Side-chain swaps in a nanobody against a MerR regulator

A tyrosine on one of the target's helices is the landmark of this site, and in the starting model both CDR1 and CDR3 of the nanobody lean against it. The target is a DNA-binding transcriptional regulator of the MerR family from Actinomycetes, possibly a single domain of the protein.

Target sequence: MSIAEAARLSGVSVHTLRYYERSGMMPTTPMRTSGGTRRYGSAELEWIHTCKKLRSLGMSTDLIRRYVDLVRAGPGNEADRLHLLEAQRERVLAQQAQLSMDLEMINGKIQAYRERLEQGSADKIWSVPREP

Starting nanobody: EVQLVESGGGTVQPGGSLRLSCEVSGTISRIEMMGWDRQAPGKQRELVATIRSDGVINYADSVKGRFAISRDKDKNTVYLEMNNLKPEDTAVYYCDVFYTLEGEIDIYESWGQGTQVTVSS

Backbone model:
């Protein structure tokens, strides 16, 4: 499929795919037609999807390239690949902890407003009638 | 937005030299890669040279050993020194920049309007 079709199917821009190709973020080079047009296959699409997910989790382009370099170097460096992923896991865990703290803060504010509304409603039940 | 200002094109005799420059301005979180493409009349746009943010450089085979790309990080400026120019180097040369914006996962691309390089015999 064309780069334009790959962009549509993967949900990333054509500019992002051009960058992946030029910057060494693709483990395989897309085949070219006799006219020089890029041809993306299922392996490229699976990698683009994986790359998109890793980026959304906060993995830098530099770190992704390091992972791609290890993949291209062939078997025998699986421990190095694992260490890269473990480092990213720690970042994700830290983000999760921060989101949990943010949720507790919002819940606290919600509870405070609910209590004020309850007291305000009770006050209105006993309040002096408003004059026009 | 991002703006690119190209300069340094012109007409030169075979064997001559030119230096292109491209200054990038605008709101950018990080420049990922800078470089140059070219397009000769009736031909597809082709990569000439790139320089990644980590300093890794790549050249098209047709210009290797004759062209040199460099970057001034303080000014967000990329240069292309073109030596031993040949008639087949005649093309419009486009500055090409890949960059990120804060909080976004996508990679953005901007390019200049192009500068003409003509190598006349």
């Amino acid at each position: 499929m064309s780069i334009a079709e790959a962009a549509r199917l993967s949900g990333v821009s054509v500019h992002t795919l051009r960058y992946y190709e030029r910057s060494g973020m693709m483990p395989t080079t897309p085949m070219r037609t006799s006219g020089g047009t890029r041809r993306y296959g299922s392996a490229e699409l699976e990698w683009i999807h994986t790359c998109k997910k890793l980026r959304s989790l906060g993995m830098s382009t530099d770190l992704i390239r390091r992972y791609v370099d290890l993949v291209r170097a062939g078997p025998g460096n699986e421990a190095d690949r694992l260490h890269l992923l473990e480092a990213q896991r720690e970042r994700v865990l830290a983000q999760q902890a921060q989101l949990s703290m943010d949720l507790e803060m919002i819940n606290g504010k919600i509870q405070a407003y609910r209590e004020r509304l309850e007291q305000g409603s009770a006050d209105k039940i006993w309040s002096v009638p408003r004059e026009p | 937005e991002v703006q690119l200002v190209e300069s340094g094109g012109g007409t030169v005799q075979p064997g001559g030299s030119l230096r292109l420059s491209c200054e990038v301005s605008g709101t950018i979180s990080r420049i990922e890669m800078m470089g140059w493409d070219r397009q000769a009349p009736g031909k597809q746009r082709e990569l000439v040279a790139t320089i990644r943010s980590d300093g890794v450089i790549n050249y098209a085979d047709s210009v290797k050993g004759r062209f040199a790309i460099s970057r001034d990080k303080d000014k967000n400026t990329v240069y292309l020194e073109m030596n031993n120019l040949k008639p087949e180097d005649t093309a419009v040369y486009y500055c090409d920049v890949f960059y990120t914006l804060e909080g976004e996962i996508d990679i953005y691309e901007s390019w200049g309007q192009g500068t003409q390089v003509t190598v006349s015999s």

Residues are numbered sequentially along each chain, without an antibody numbering scheme. All structures and effects on binding described here come from computation, and none is measured. The tyrosine is target Y19, which has H15, T16, R18 and R22 as neighbours. Each trial modifies the running best and is compared with it.

The first trial, F98I in CDR3, is predicted to strengthen binding. The phenylalanine lies against target R18, Y19 and R22, whereas the smaller isoleucine keeps only Y19. The pose also shifts: binder E32 gains a salt bridge to target R65, though it nears the like-charged D62, and binder S53 gains a hydrogen bond to D62. Binder M33 draws away from Y19 and R22. The benefit may come from this repositioning more than from isoleucine itself. F98I is carried forward.

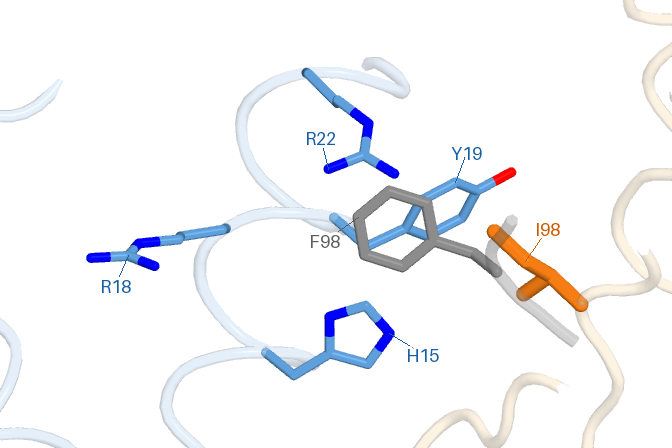
F98I beside target H15, R18, Y19 and R22, with the old side chain gray, the new one orange and target residues blue. Each close-up shows one of several predicted models, with close polar atoms joined by dashes; the discussion ignores those that don't recur across predictions.

E109N, also in CDR3, is predicted to weaken binding sharply. The glutamate hydrogen-bonds to target H15, and with asparagine the model finds no reliable placement for the nanobody. Asparagine is shorter and uncharged, so lost reach or lost charge could be responsible. E109 stays.

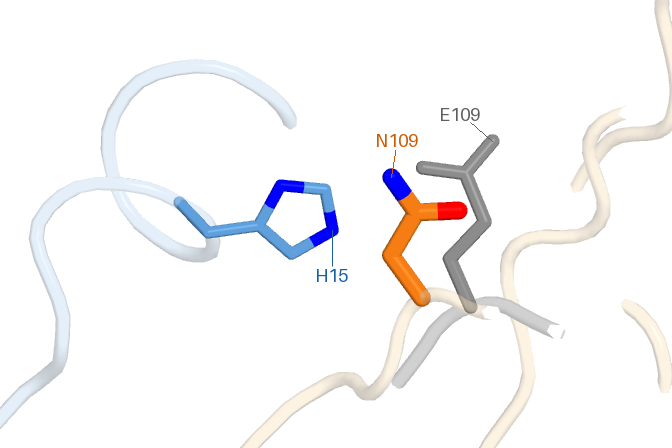
E109N with target H15.

The CDR3 swap I105D is predicted to impair binding severely. The isoleucine nestles among target V12, Y20, C51 and K52, and its backbone hydrogen-bonds to Y20. The variant has no dependable pose. Aspartate probably gives up hydrophobic contact while forcing a charge into a largely nonpolar pocket, and the swap is dropped.

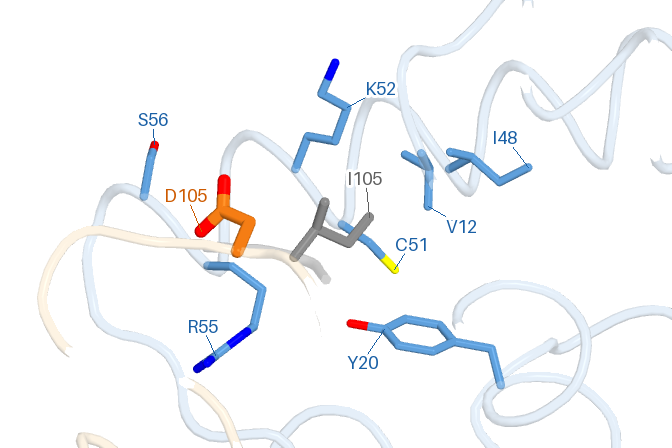
I105D, laid onto the earlier design's pose, among target V12, Y20, I48, C51, K52, R55 and S56.

At the next position, D106E is predicted to improve binding. The aspartate hydrogen-bonds to the backbone of target S13 and to the side chains of S13 and T16. Glutamate preserves these bonds and also rests against V12 and S13. Its extra methylene appears to add close contact without disturbing the polar network. The running best now carries F98I and D106E.

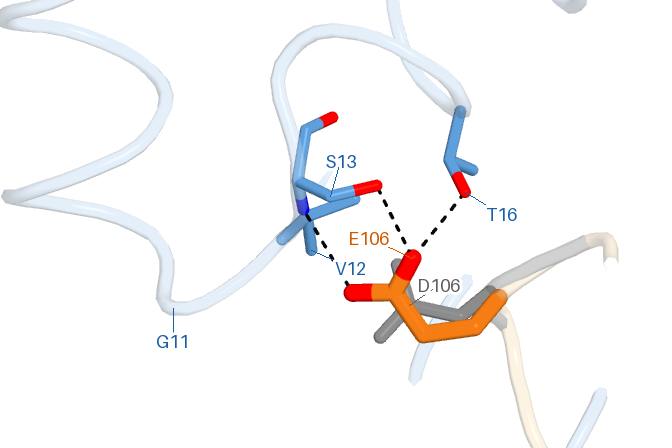
D106E with target G11, V12, S13 and T16.

M33E in CDR1 leaves predicted binding about the same. The methionine only grazes target Y19, while glutamate forms a salt bridge with R22, and binder R30 gains a hydrogen bond to target T61. The cost of stripping water from the charged groups may offset these gains. The swap is not kept.

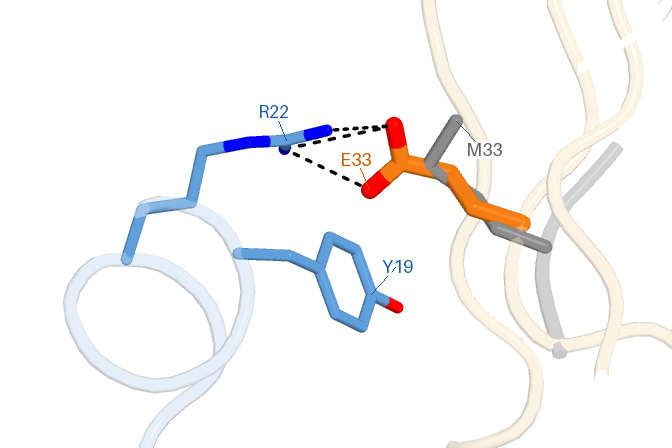
M33E with target Y19 and R22.

With R52K in CDR2, binding is predicted to weaken greatly. The arginine hydrogen-bonds to the backbone of target S23 and lies against R65 despite their like charges. The lysine variant cannot be placed with confidence. Since both residues are positive, the broad, flat guanidinium group and its hydrogen bonding seem to matter more than charge alone. R52 is retained.

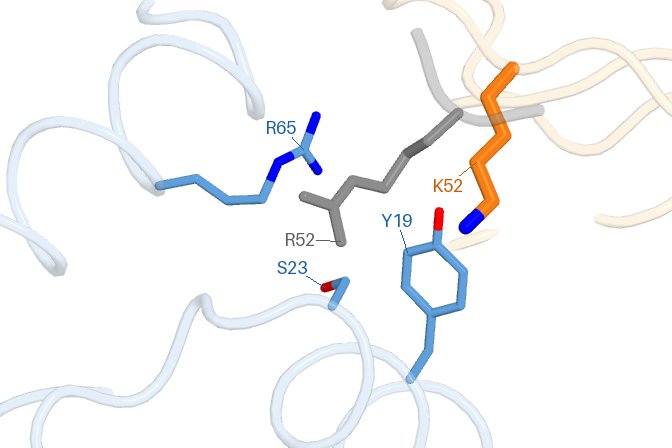
R52K with target Y19, S23 and R65.

A trial combining D54Y, E102G, G103H and E106Y is predicted to impair binding heavily, and it yields no trustworthy pose. In the running best, binder D54 forms a salt bridge with target R65, and binder E106 holds target S13 and T16. Binder E102 has no steady partner, and G103 only skims target R55 and S56. Replacing the interacting carboxylates with bulky rings is a plausible cause, but no swap can be singled out. All are discarded.

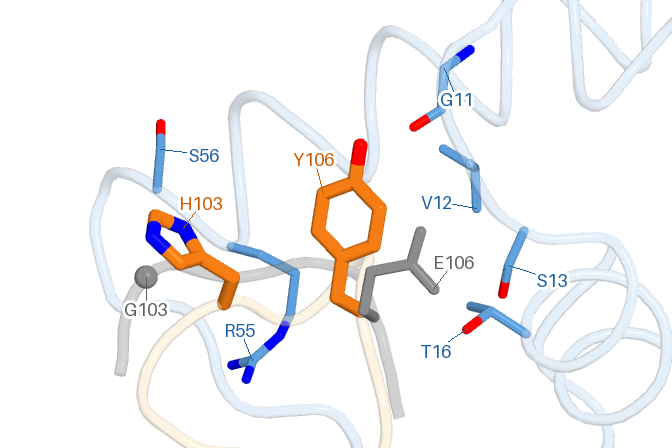
E106Y and G103H, laid onto the earlier design's pose, with target G11, V12, S13, T16, R55 and S56.

E104Q in CDR3 makes no appreciable difference to predicted binding. Both residues hydrogen-bond to target R55 through their backbone, which probably explains why the side-chain charge matters little. The running best keeps E104.

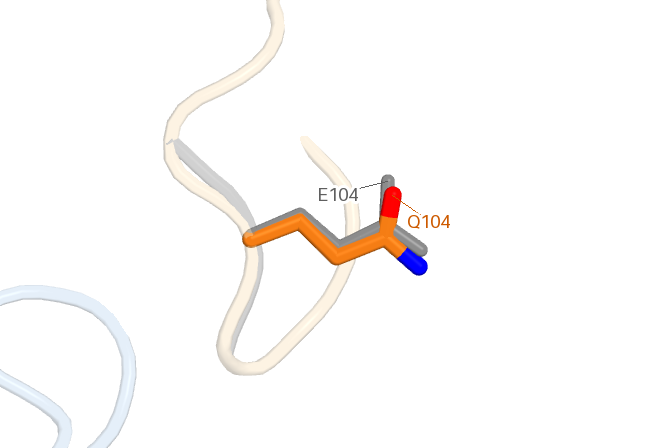
E104Q, with no target residue close enough to be drawn.

R30K in CDR1 is likewise neutral for predicted binding. Lysine maintains the salt bridge that arginine makes with target D62, suggesting that either positive group serves here. The swap is not carried forward.

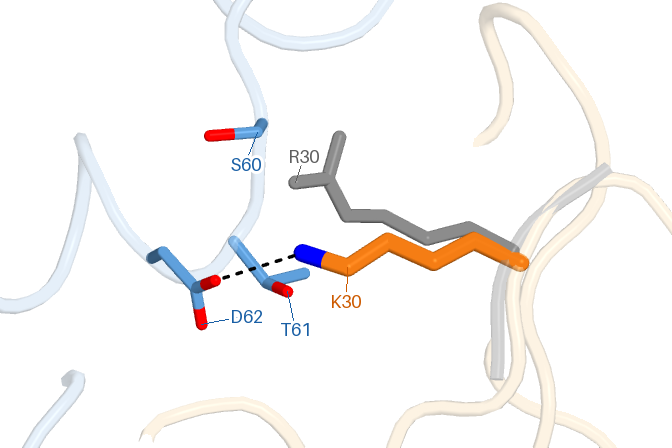
R30K with target S60, T61 and D62.

Together, R30K, S53Y, D54F and G103L are predicted to weaken binding drastically. No credible pose remains. R30K is harmless alone, so suspicion falls on the others: the aromatic residues replace binder S53 and D54, the polar partners of target D62 and R65, and leucine adds bulk near target R55 and S56. Their shares cannot be separated, and the set is rejected.

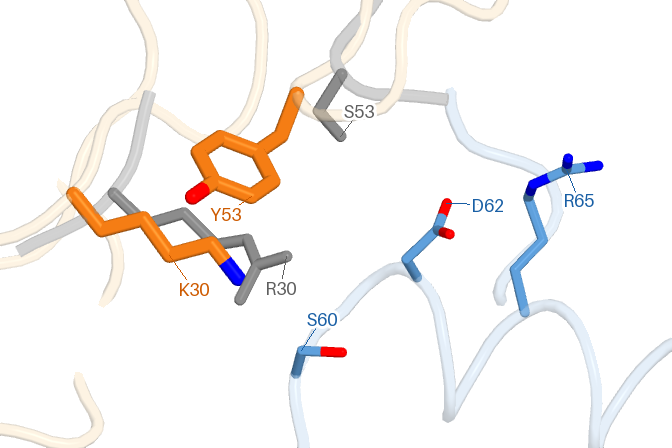
R30K and S53Y with target S60, D62 and R65.

The combination of R30K, E32Y, R52N and E106D is predicted to impair binding by a wide margin. Its placement is again too uncertain to read. It removes binder E32, which hydrogen-bonds to target Y19 and T61 and pairs with R65. It also replaces binder R52 and undoes the favorable lengthening at position 106. Several losses may add up, and the running best stands.

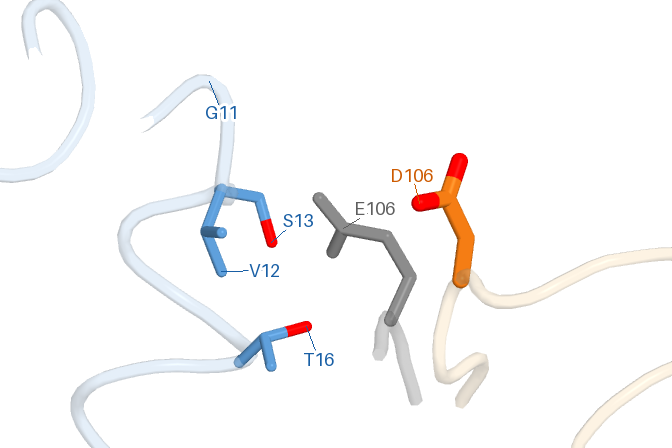
E106D, laid onto the earlier design's pose, with target G11, V12, S13 and T16.

R30M, S53W, G103H and E106D together are predicted to weaken binding. Methionine still touches target D62 but cannot form a salt bridge. Tryptophan trades the serine's hydrogen bond to D62 for contact with target S23 and R65, while binder R52 loses its bond to the S23 backbone. The shorter aspartate at 106 keeps only target T16. Histidine gains a hydrogen bond to the backbone of target S56, but the polar losses apparently outweigh the gains. None of these swaps is kept.

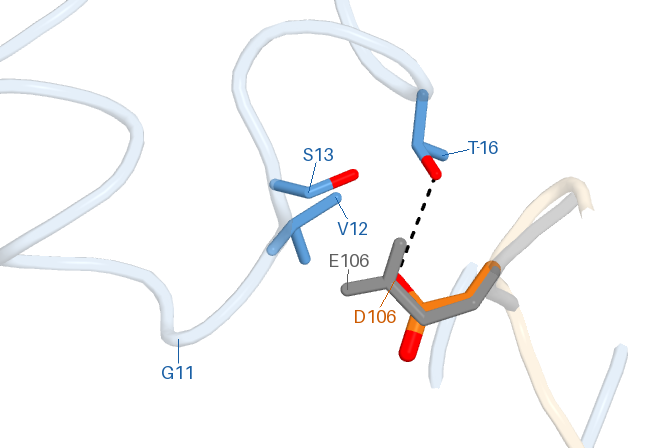
E106D with target G11, V12, S13 and T16.

On its own, G103L is predicted to impair binding. Leucine settles against target S56, which glycine hardly reaches, so the contacts do not explain the decline. One possibility is that it restricts the loop without offering a hydrogen bond in return. Glycine remains.

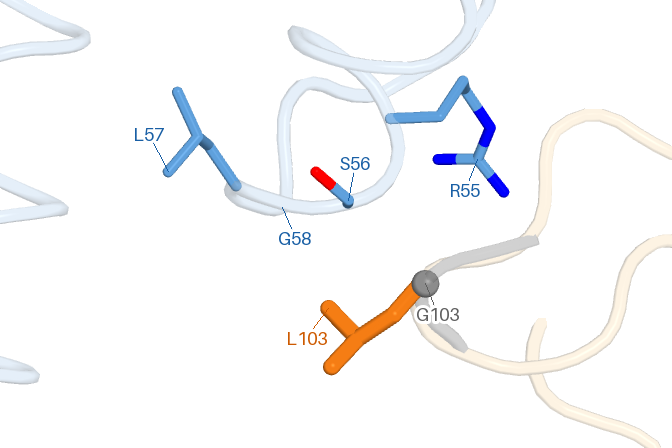
G103L with target R55, S56, L57 and G58.

L101I in CDR3 leaves predicted binding essentially unchanged. Leucine makes only marginal contact with target R55, and the isoleucine variant hydrogen-bonds to it through the backbone. That bond needs no particular side chain, and the swap is not adopted.

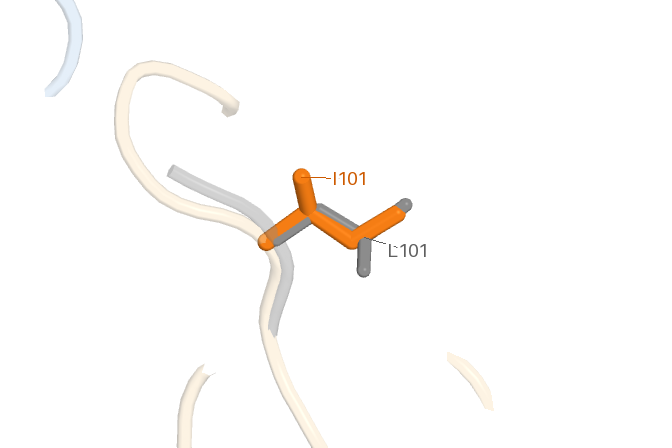
L101I, with no target residue close enough to be drawn.

M33E, I98F, T100S and G103R in combination are predicted to strengthen binding. Arginine at 103 hydrogen-bonds to the backbone of target S56 and L57, lies along S56 and G58, and reaches Q95 with another hydrogen bond. Serine at 100 bonds to target R55, which threonine only brushes. Glutamate at 33 pairs with target R22 and touches Y19, and the restored phenylalanine meets H15 and Y19. Binder E32 meanwhile loses its hydrogen bond to Y19 and its salt bridge to R65.

Unlike leucine, arginine can donate hydrogen bonds to backbone carbonyls, which may explain why it fits at 103. However, this trial isolates no swap, and M33E alone is neutral in the earlier background. The whole set enters the running best.

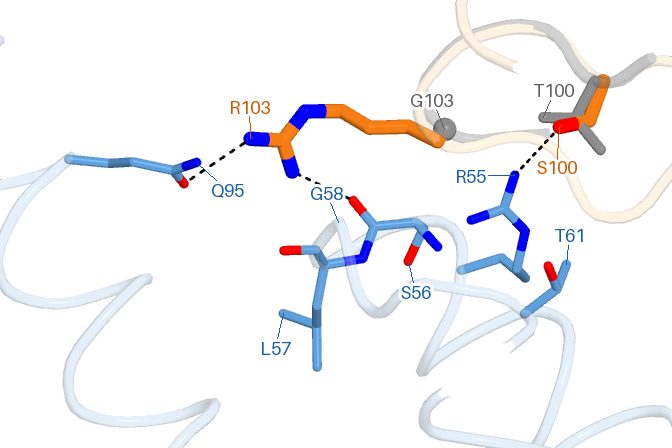
G103R and T100S with target R55, S56, L57, G58, T61 and Q95.

R52K, applied to this new background, is predicted to weaken binding. This time a pose is obtained. Lysine scarcely reaches target S23, giving up the arginine's backbone hydrogen bond there and its contact with R65, and binder E33 slips off target Y19. This supports the inference that position 52 depends on arginine's shape and hydrogen bonding. The swap is rejected.

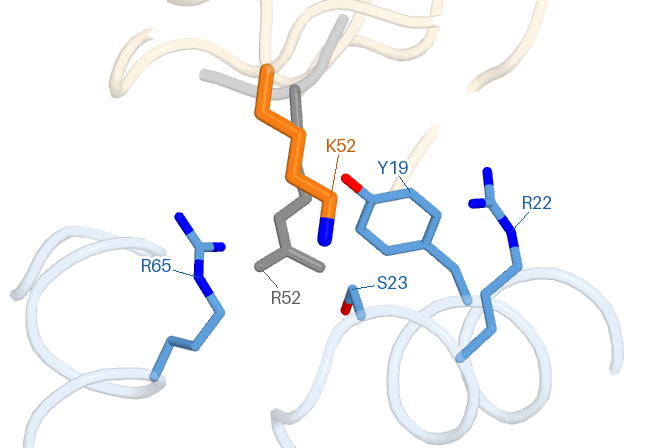
R52K with target Y19, R22, S23 and R65.

The best design overall differs from the start by M33E, T100S, G103R and D106E, with F98 restored. It is predicted to bind far better than the starting nanobody, although its modelled interface is only moderately confident.

Final nanobody: EVQLVESGGGTVQPGGSLRLSCEVSGTISRIEEMGWDRQAPGKQRELVATIRSDGVINYADSVKGRFAISRDKDKNTVYLEMNNLKPEDTAVYYCDVFYSLEREIEIYESWGQGTQVTVSS

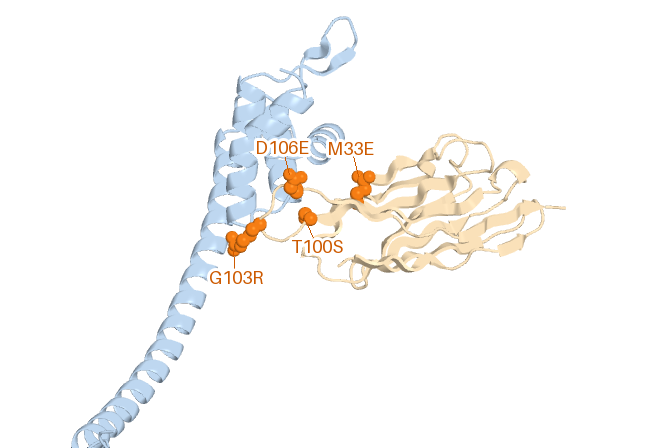
The final complex, with the target pale blue, the binder pale orange and the side chains that differ from the start as orange spheres.

For this target, the predictions favor a hydrophobic anchor surrounded by well-matched polar groups. In CDR3, they favor isoleucine at 105 for the target's V12, Y20, C51 and K52 pocket, glutamate at 106 for S13 and T16, and glutamate at 109 beside H15. Phenylalanine or isoleucine at 98 can cover target Y19, depending on context. Binder R103, S100 and E33 are favored as part of a set, facing the target's S56 to G58 stretch, R55 and R22 respectively.

In the other loops, the predictions favor arginine at binder position 52 against target S23, and arginine or lysine at 30 opposite target D62. Binder S53 and D54 suit target D62 and R65, though neither is tested alone. Positions 101 and 104 bond through their backbone and tolerate the conservative swaps tried. The changes to avoid are aspartate at 105, asparagine at 109, lysine at 52, leucine at 103 and, on the weaker evidence of combined swaps, aromatic rings in place of the polar residues at 32, 53, 54 and 106.